# Reading a nanobody interface, residue by residue

A tyrosine on one of the target's strands offers a binder both an aromatic ring to lean against and a backbone open to hydrogen bonding. It belongs to a sporulation protein from Butyrivibrio, of which this sequence may be a single domain. The binder is a 126-residue nanobody.

Target: MKEFSPIITIHGNKELYIENFKKIYELRNELVKIMTDESIVNIKGNNLYVEYMNDSDIKIIGNLSEVKLSEV

Starting nanobody: QVQLQESGGGLVQAGGSLRLSCAASGNISSYAWQGWYRQAPGKERELVASINYGGSTYYADSVKGRFTISRDNAKNTVYLQMNSLKPEDTAVYYCAAVALRRLSSRSPRYKLDEYWGQGTQVTVSS

Predicted starting complex, target first:
């Protein structure tokens, strides 16, 4: 059975949505780190809120200052 | 009001073990994310281990295989079992927890409320 690729959607500098993530490494109001099969998504900002979250999908809203993809 | 209290720190010889505890007080029964950080003198604070709501864990490479994070939801307590301790593990260890707080009954948005302990010293002698 094939795993689904992660999908990262960013709207302006205010919203970020990740589908098919694997782990939440860090979840703080200025720093969120999410592991996916392809990369670690590093999200920096301020006033970060969770609008939606389940075991595989997460939507972050707030003032995004940096979104960086780094090696797993 | 939530308060976090670390315990279990102390002095131990290299190769030894310690178990840190982080007990939460207040009226929050679960957290979206909990973690242990450490800060050695002259160094930046670093994330050591974390556990999310679903029980998935993360470990820094420097402690993988030696440290284990676990959670007892009935006691509202998070543990860090530290085995095979080395002098470079010497630091003040801080626990942190993040709760999701709904802004209102009509909003899907959750604020990330962060809580931090005061820290507990771990000293590993050679």
């Amino acid at each position: 059975m094939k795993e689904f690729s992660p999908i990262i959607t960013i709207h302006g500098n205010k919203e970020l949505y990740i589908e098919n993530f694997k782990k939440i490494y860090e979840l703080r109001n200025e720093l969120v780190k999410i592991m996916t099969d392809e990369s670690i998504v590093n999200i920096k900002g301020n006033n970060l809120y969770v609008e939606y979250m389940n075991d595989s999908d997460i939507k972050i809203i707030g003032n995004l200052s940096e979104v960086k993809l780094s090696e797993v | 009001q939530v308060q976090l209290q670390e315990s279990g720190g102390g002095l131990v010889q290299a190769g030894g073990s310690l178990r840190l505890s982080c007990a939460a007080s207040g009226n929050i029964s679960s957290y979206a994310w909990q973690g242990w950080y450490r800060q050695a003198p002259g160094k930046e604070r670093e994330l050591v281990a974390s556990i999310n709501y679903g029980g998935s864990t993360y470990y820094a490479d420097s402690v993988k295989g030696r440290f284990t994070i676990s959670r007892d939801n009935a006691k509202n307590t998070v543990y860090l079992q530290m085995n095979s301790l080395k002098p470079e593990d010497t630091a003040v260890y801080y626990c942190a927890a993040v709760a999701l707080r709904r802004l209102s009954s009509r909003s899907p948005r959750y604020k990330l409320d962060e809580y931090w302990g005061q820290g507990t010293q771990v000293t590993v002698s050679s």

All structures and outcomes here come from computation, and no affinity has been measured. Numbering is sequential along each chain, not by an antibody scheme. Replacements are always in the nanobody, and each variant is compared with its parent, the best design up to that point.

## 1. Position 50

The variant has proline in place of Ser50, a CDR2 residue that hydrogen-bonds to the backbone of the target's Tyr25. Predicted binding is reduced. Proline only grazes Tyr25, although the nanobody's Leu112 gains contact with the target's Arg28. Having neither a hydroxyl nor a backbone NH, proline cannot donate a hydrogen bond, which probably explains the cost.

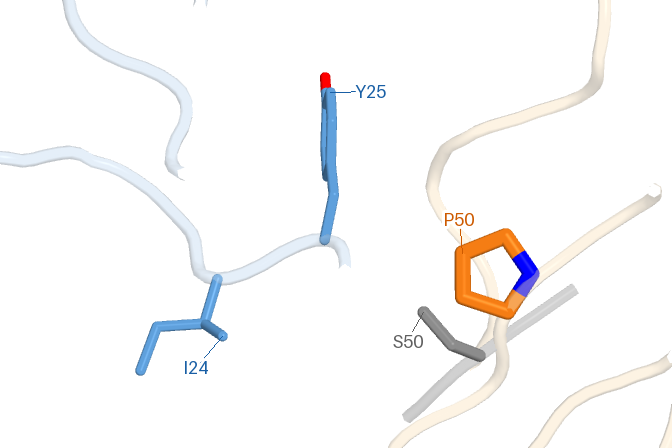
Proline in place of Ser50 near the target's Ile24 and Tyr25, with the old side chain gray, the new one orange and target residues blue. These views use one predicted model apiece and draw its polar contacts as dashes; the text follows the consensus of the predictions, so the two can differ.

## 2. Positions 57 and 108

Valine stands in place of Thr57 in CDR2, and tyrosine in place of Pro108 in CDR3. The threonine makes a backbone hydrogen bond to the target's Lys23, and the proline rests on its Glu51. This variant is predicted to bind more weakly.

Valine keeps the backbone bond, but tyrosine scarcely reaches the target, and the nanobody's Arg109 loses its salt bridge to Glu51. Proline's rigidity may help shape the loop, though neither replacement is tested alone.

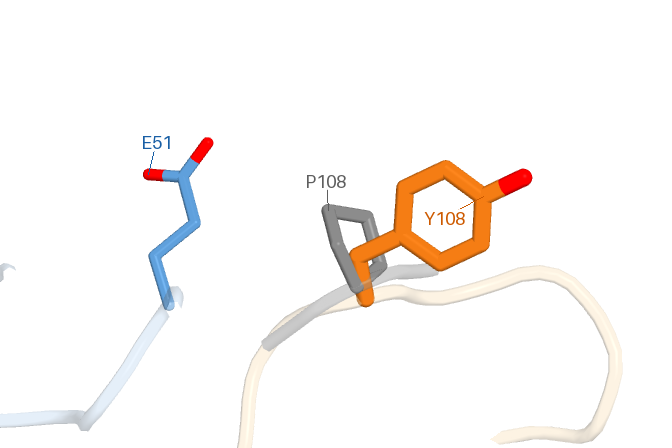
Tyrosine in place of Pro108, with the target's Glu51.

## 3. Positions 100, 108 and 112

CDR3 receives aspartate in place of Leu100, glutamate in place of Pro108 and alanine in place of Leu112. On the target, Leu100 touches Val50, Pro108 touches Glu51, and Leu112 touches Leu27, Asn29 and Val50. Predicted affinity is far lower.

No reliable binding arrangement emerges. Stripping hydrophobic bulk from this patch and bringing an acid near Glu51 are both plausible causes.

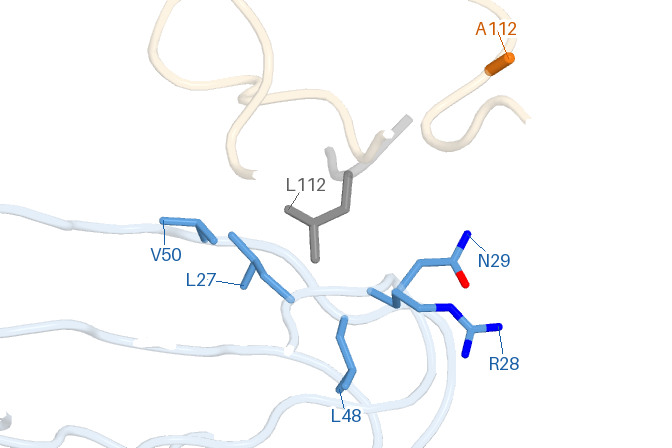
Alanine in place of Leu112, overlaid on the parent's pose, with the target's Leu27, Arg28, Asn29, Leu48 and Val50.

## 4. Position 33

Here arginine appears in place of Trp33. This CDR1 tryptophan lies across the target's Tyr25, Glu26 and Leu27 and hydrogen-bonds to the Tyr25 backbone. The replacement is predicted to impair binding severely, and the nanobody cannot be placed with confidence. A flexible, charged chain is probably a poor substitute for a flat ring against this strand.

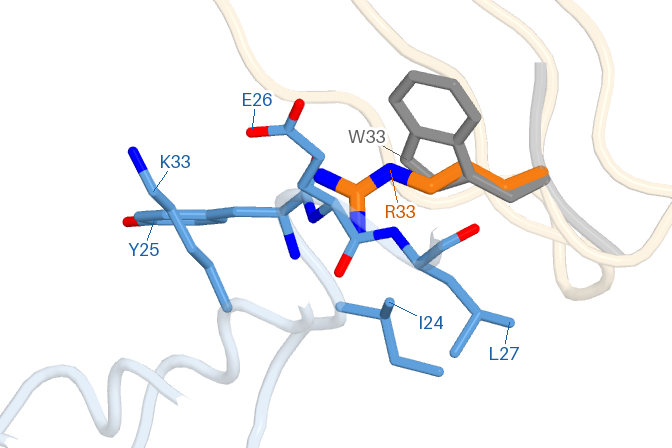
Arginine in place of Trp33, overlaid on the parent's pose, with the target's Ile24, Tyr25, Glu26, Leu27 and Lys33.

## 5. Positions 32, 58 and 110

This variant carries leucine in place of Ala32 (CDR1), threonine in place of Tyr58 (CDR2) and arginine in place of Tyr110 (CDR3). Ala32 brushes the target's Leu27 and Met53, and Tyr58 leans on its Tyr25. Tyr110 sits against the target's Val50, with a hydrogen bond between their backbones.

The variant underperforms badly in silico, and its position on the target is uncertain. Lost ring packing or a charge beside Val50 could be responsible.

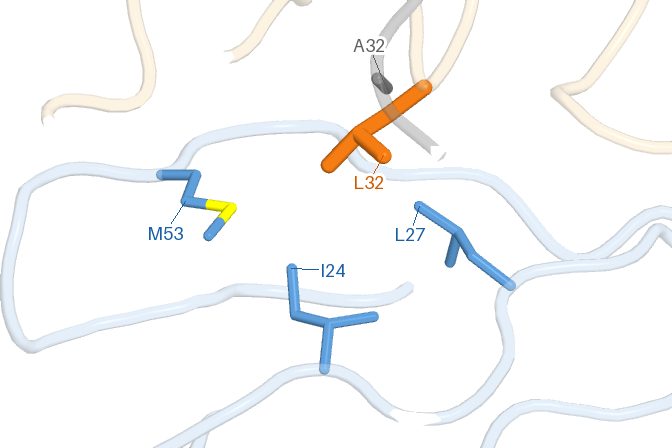
Leucine in place of Ala32, with the target's Ile24, Leu27 and Met53.

## 6. Position 111

Tyrosine goes in place of Lys111, a CDR3 residue lying against the target's Tyr49. Predicted affinity is lower.

The new ring still meets Tyr49, and the nanobody's Leu112 gains the target's Arg28. However, Leu103 leaves the target's Tyr49, Leu112 leaves its Val50, and Thr57 loses its bond to Lys23. The bulkier ring may displace its neighbors.

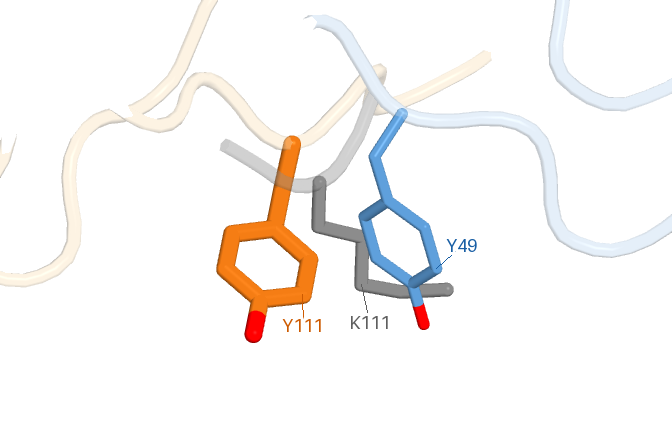
Tyrosine in place of Lys111, with the target's Tyr49.

## 7. Position 110

Methionine is tried in place of Tyr110, which packs against the target's Val50 and pairs with its backbone. Predicted binding is improved, and this variant becomes the parent.

Both interactions persist, so the contacts do not explain the gain. A flexible, uncharged side chain may simply fit better against valine.

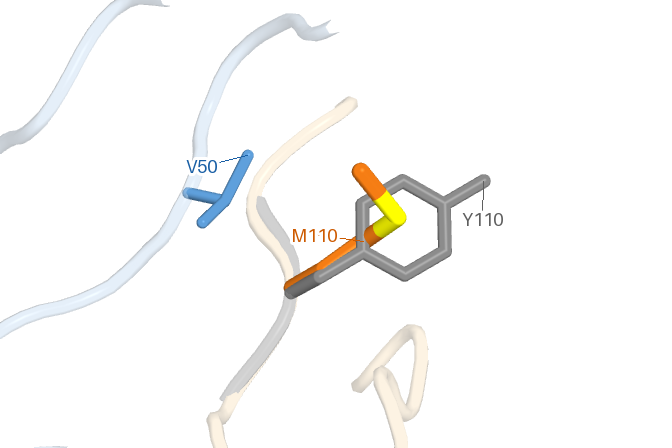
Methionine in place of Tyr110, with the target's Val50.

## 8. Positions 32 and 33

CDR1 takes tyrosine in place of Ala32 and histidine in place of Trp33. The alanine hardly reaches the target's Leu27 and Met53, while the tryptophan covers Tyr25 through Leu27 and bonds to the Tyr25 backbone. Predicted binding is essentially unchanged, so the parent stays.

Tyrosine now packs against the target's Ile24, Leu27 and Met53. Histidine keeps Glu26 and Leu27 but gives up Tyr25. Elsewhere, the nanobody's Tyr53 loses the target's Met53 and Asp55, and Thr57 loses Lys23. The new packing may offset these losses.

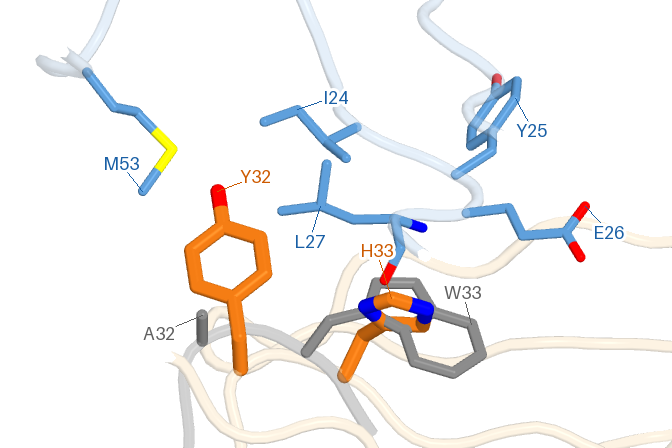
Histidine in place of Trp33 and tyrosine in place of Ala32, with the target's Ile24, Tyr25, Glu26, Leu27 and Met53.

## 9. Positions 53, 100 and 103

The replacements are arginine in place of Tyr53 in CDR2, and isoleucine in place of Leu100 and tyrosine in place of Leu103 in CDR3. Tyr53 packs against the target's Met53 and hydrogen-bonds to its Asp55; the leucines touch its Val50 and Tyr49, respectively. The variant is predicted to bind much more weakly.

Arginine finds no lasting partner, isoleucine only skims the target's Met53, and the new tyrosine retains Tyr49. The nanobody's Met110 gains the target's Tyr52, while Pro108 loses Glu51. Poorer packing at positions 53 and 100 is a likely contributor.

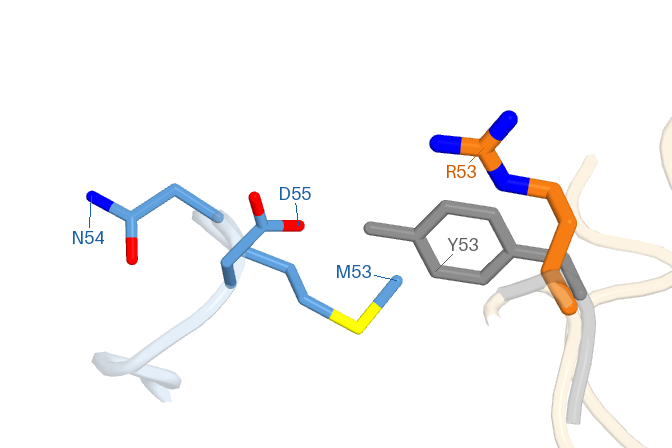
Arginine in place of Tyr53, with the target's Met53, Asn54 and Asp55.

## 10. Positions 103 and 114

CDR3 now has methionine in place of Leu103 and phenylalanine in place of Glu114. The leucine touches the target's Tyr49. The glutamate lies against the target's Arg28 and Asn29, forming a salt bridge with the former and a hydrogen bond to the latter's backbone.

Predicted binding is sharply reduced, with no dependable model of the complex. Phenylalanine can make neither polar interaction, a likely cause, although methionine may share responsibility.

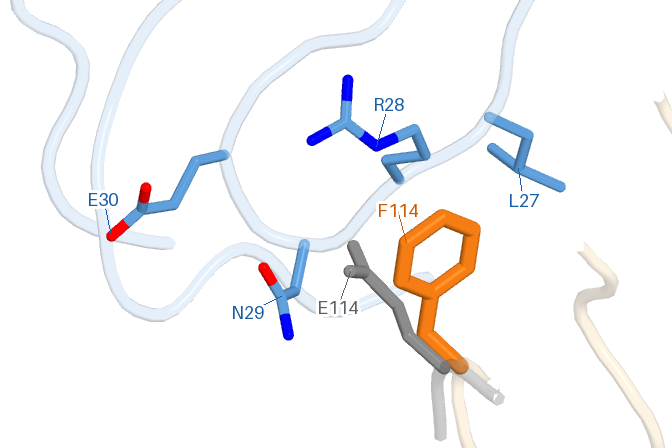
Phenylalanine in place of Glu114, overlaid on the parent's pose, with the target's Leu27, Arg28, Asn29 and Glu30.

## 11. Positions 103 and 111

With isoleucine in place of Leu103 and phenylalanine in place of Lys111, both changes affect CDR3 residues that meet the target's Tyr49. Predicted affinity is much lower.

Phenylalanine holds that contact, but isoleucine falls away, and the nanobody's Tyr53 loses the target's Met53 and Asp55. As in variant 6, a ring at 111 coincides with lost packing at 103, suggesting crowding.

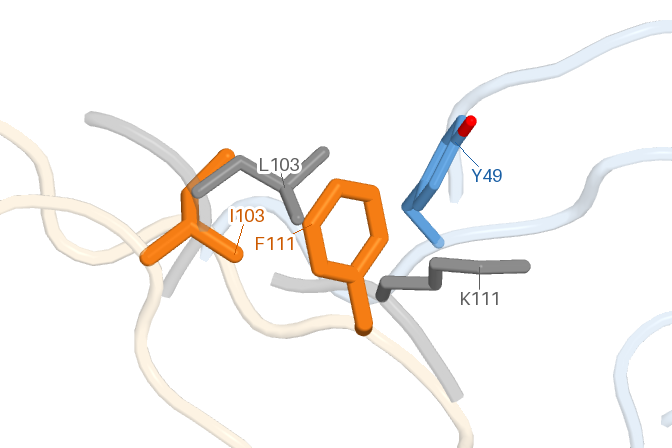
Phenylalanine in place of Lys111 and isoleucine in place of Leu103, with the target's Tyr49.

## 12. Positions 56 and 109

Arginine is introduced in place of Ser56 in CDR2, and asparagine in place of Arg109 in CDR3. The serine grazes the target's Lys23. Arg109 lies along the target's Tyr49 and Ile61 and forms a salt bridge with its Glu51.

Together they are predicted to impair binding greatly, leaving no well-defined pose. Asparagine lacks arginine's reach and charge, and the new arginine may repel Lys23.

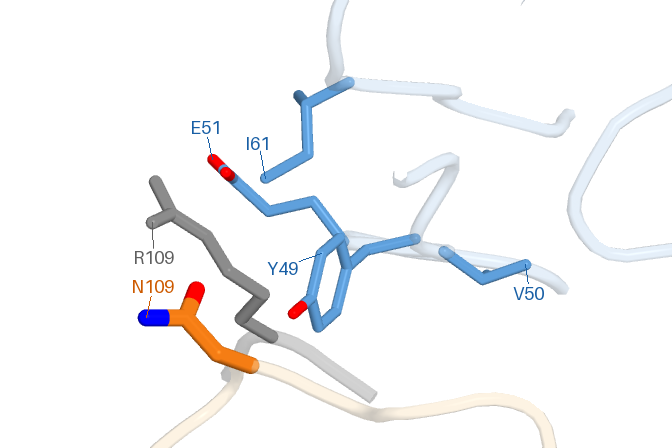
Asparagine in place of Arg109, overlaid on the parent's pose, with the target's Tyr49, Val50, Glu51 and Ile61.

## 13. Positions 56 and 100

This variant puts isoleucine in place of Ser56, which brushes the target's Lys23, and phenylalanine in place of Leu100, which touches its Val50. In silico, it underperforms by a wide margin.

Isoleucine packs against Lys23, and phenylalanine reaches the target's Leu27, Val50 and Met53. Yet the nanobody's Tyr53 and Thr57 lose their hydrogen bonds to the target, and Pro108 loses Glu51. Added bulk may make local contacts at the expense of overall fit.

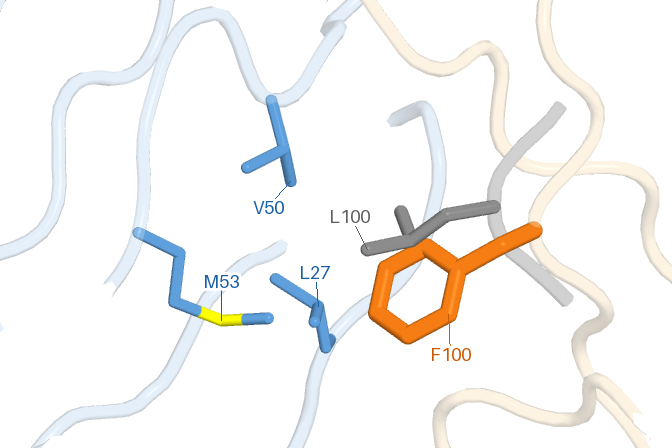
Phenylalanine in place of Leu100, with the target's Leu27, Val50 and Met53.

## 14. Positions 52 and 53

CDR2 receives aspartate in place of Asn52 and phenylalanine in place of Tyr53. The asparagine has no consistent target partner, while the tyrosine touches the target's Met53 and bonds to its Asp55. The variant is predicted to bind more tightly, and both replacements carry forward.

Aspartate packs against the target's Ile24 and hydrogen-bonds to its backbone. Phenylalanine gives up the Asp55 bond but meets the target's Ile24, Met53 and Asn54. The nanobody's Trp33, Ser56 and Leu100 also gain contacts, suggesting that the pair seats the binder more closely.

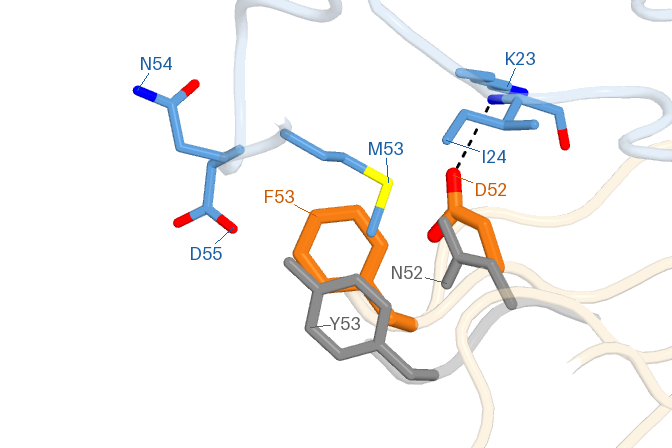
Phenylalanine in place of Tyr53 and aspartate in place of Asn52, with the target's Lys23, Ile24, Met53, Asn54 and Asp55.

## 15. Positions 54, 56 and 112

Here we have lysine in place of Gly54 and glycine in place of Ser56 in CDR2, with isoleucine in place of Leu112 in CDR3. Gly54 has no steady contact, Ser56 now packs against the target's Lys23, and Leu112 touches its Leu27, Arg28, Asn29 and Tyr49. Predicted affinity is higher, making this the new parent.

Lysine lies against the target's Phe21 and Asp55 and hydrogen-bonds to the backbones of Lys22 and Asp55. Glycine only grazes Lys23, while isoleucine adds the target's Leu48 and Val50. The nanobody's Phe53 also reaches Phe21. Wider coverage probably helps, but no replacement can be credited individually.

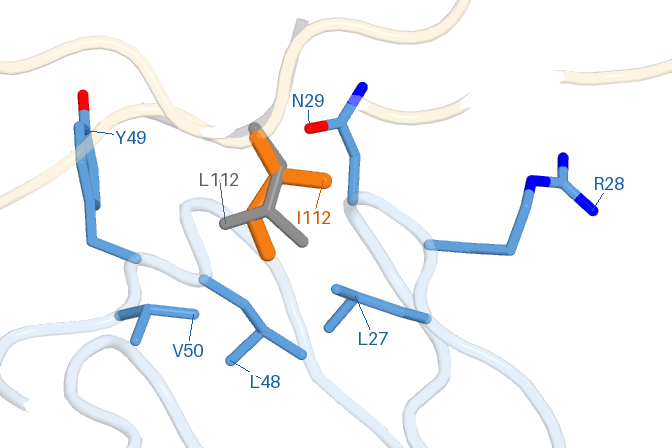
Isoleucine in place of Leu112, with the target's Leu27, Arg28, Asn29, Leu48, Tyr49 and Val50.

## 16. Positions 50 and 108

Methionine stands in place of Ser50, which bonds to the target's Tyr25 backbone, and glycine in place of Pro108, which rests on its Glu51. Predicted binding is greatly reduced.

Methionine touches Tyr25 without the hydrogen bond, and glycine scarcely meets the target. The nanobody's Asp52 loses the target's Ile24, and Tyr37 loses a hydrogen bond to its Arg28. Leu100 gains the target's Leu27 and Arg109 regains its Glu51 salt bridge, but these do not compensate. Losing serine's hydroxyl and proline's rigidity may both matter.

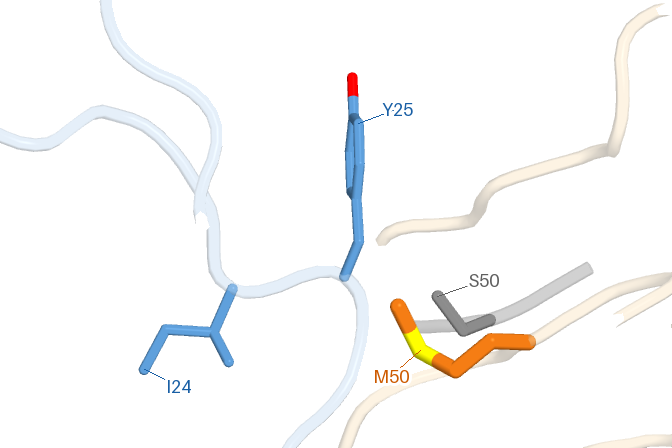
Methionine in place of Ser50, with the target's Ile24 and Tyr25.

## The resulting design

The best design is variant 15, carrying Asp52, Phe53, Lys54, Gly56, Met110 and Ile112. It far outperforms the starting nanobody in silico, and its interface is predicted with confidence.

Final nanobody: QVQLQESGGGLVQAGGSLRLSCAASGNISSYAWQGWYRQAPGKERELVASIDFKGGTYYADSVKGRFTISRDNAKNTVYLQMNSLKPEDTAVYYCAAVALRRLSSRSPRMKIDEYWGQGTQVTVSS

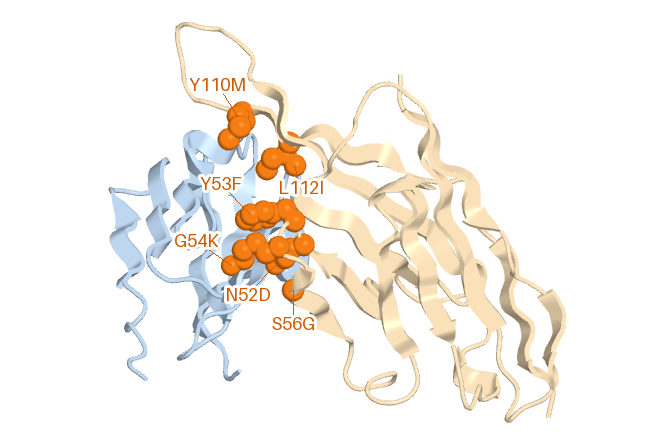
The whole final complex, with the target pale blue, the nanobody pale orange and side chains that differ from the start as orange spheres.

## What this target asks of a binder

Along the target's strand from Lys22 to Leu27, the predictions favor backbone hydrogen bonds backed by aromatic packing. The nanobody supplies these through a small hydroxyl at 50, aspartate at 52, the backbone of Thr57 and rings at 33 and 58. Phenylalanine at 53 and lysine at 54 extend coverage toward the target's Phe21 and Asp55.

Around the target's Leu27, Tyr49 and Val50, they favor medium-sized hydrophobic side chains: leucine at binder positions 100 and 103, methionine at 110 and isoleucine at 112. Proline at 108 and long, slender side chains at 109 and 111 complete that face, while glutamate at 114 complements the target's Arg28 and Asn29.

The predictions argue against proline at 50, arginine at 33 and an aromatic ring at 111. Less certainly, because the replacements come in groups, they discourage bulk at 56, charge at 100 or 110, and giving up Pro108, Arg109 or Glu114.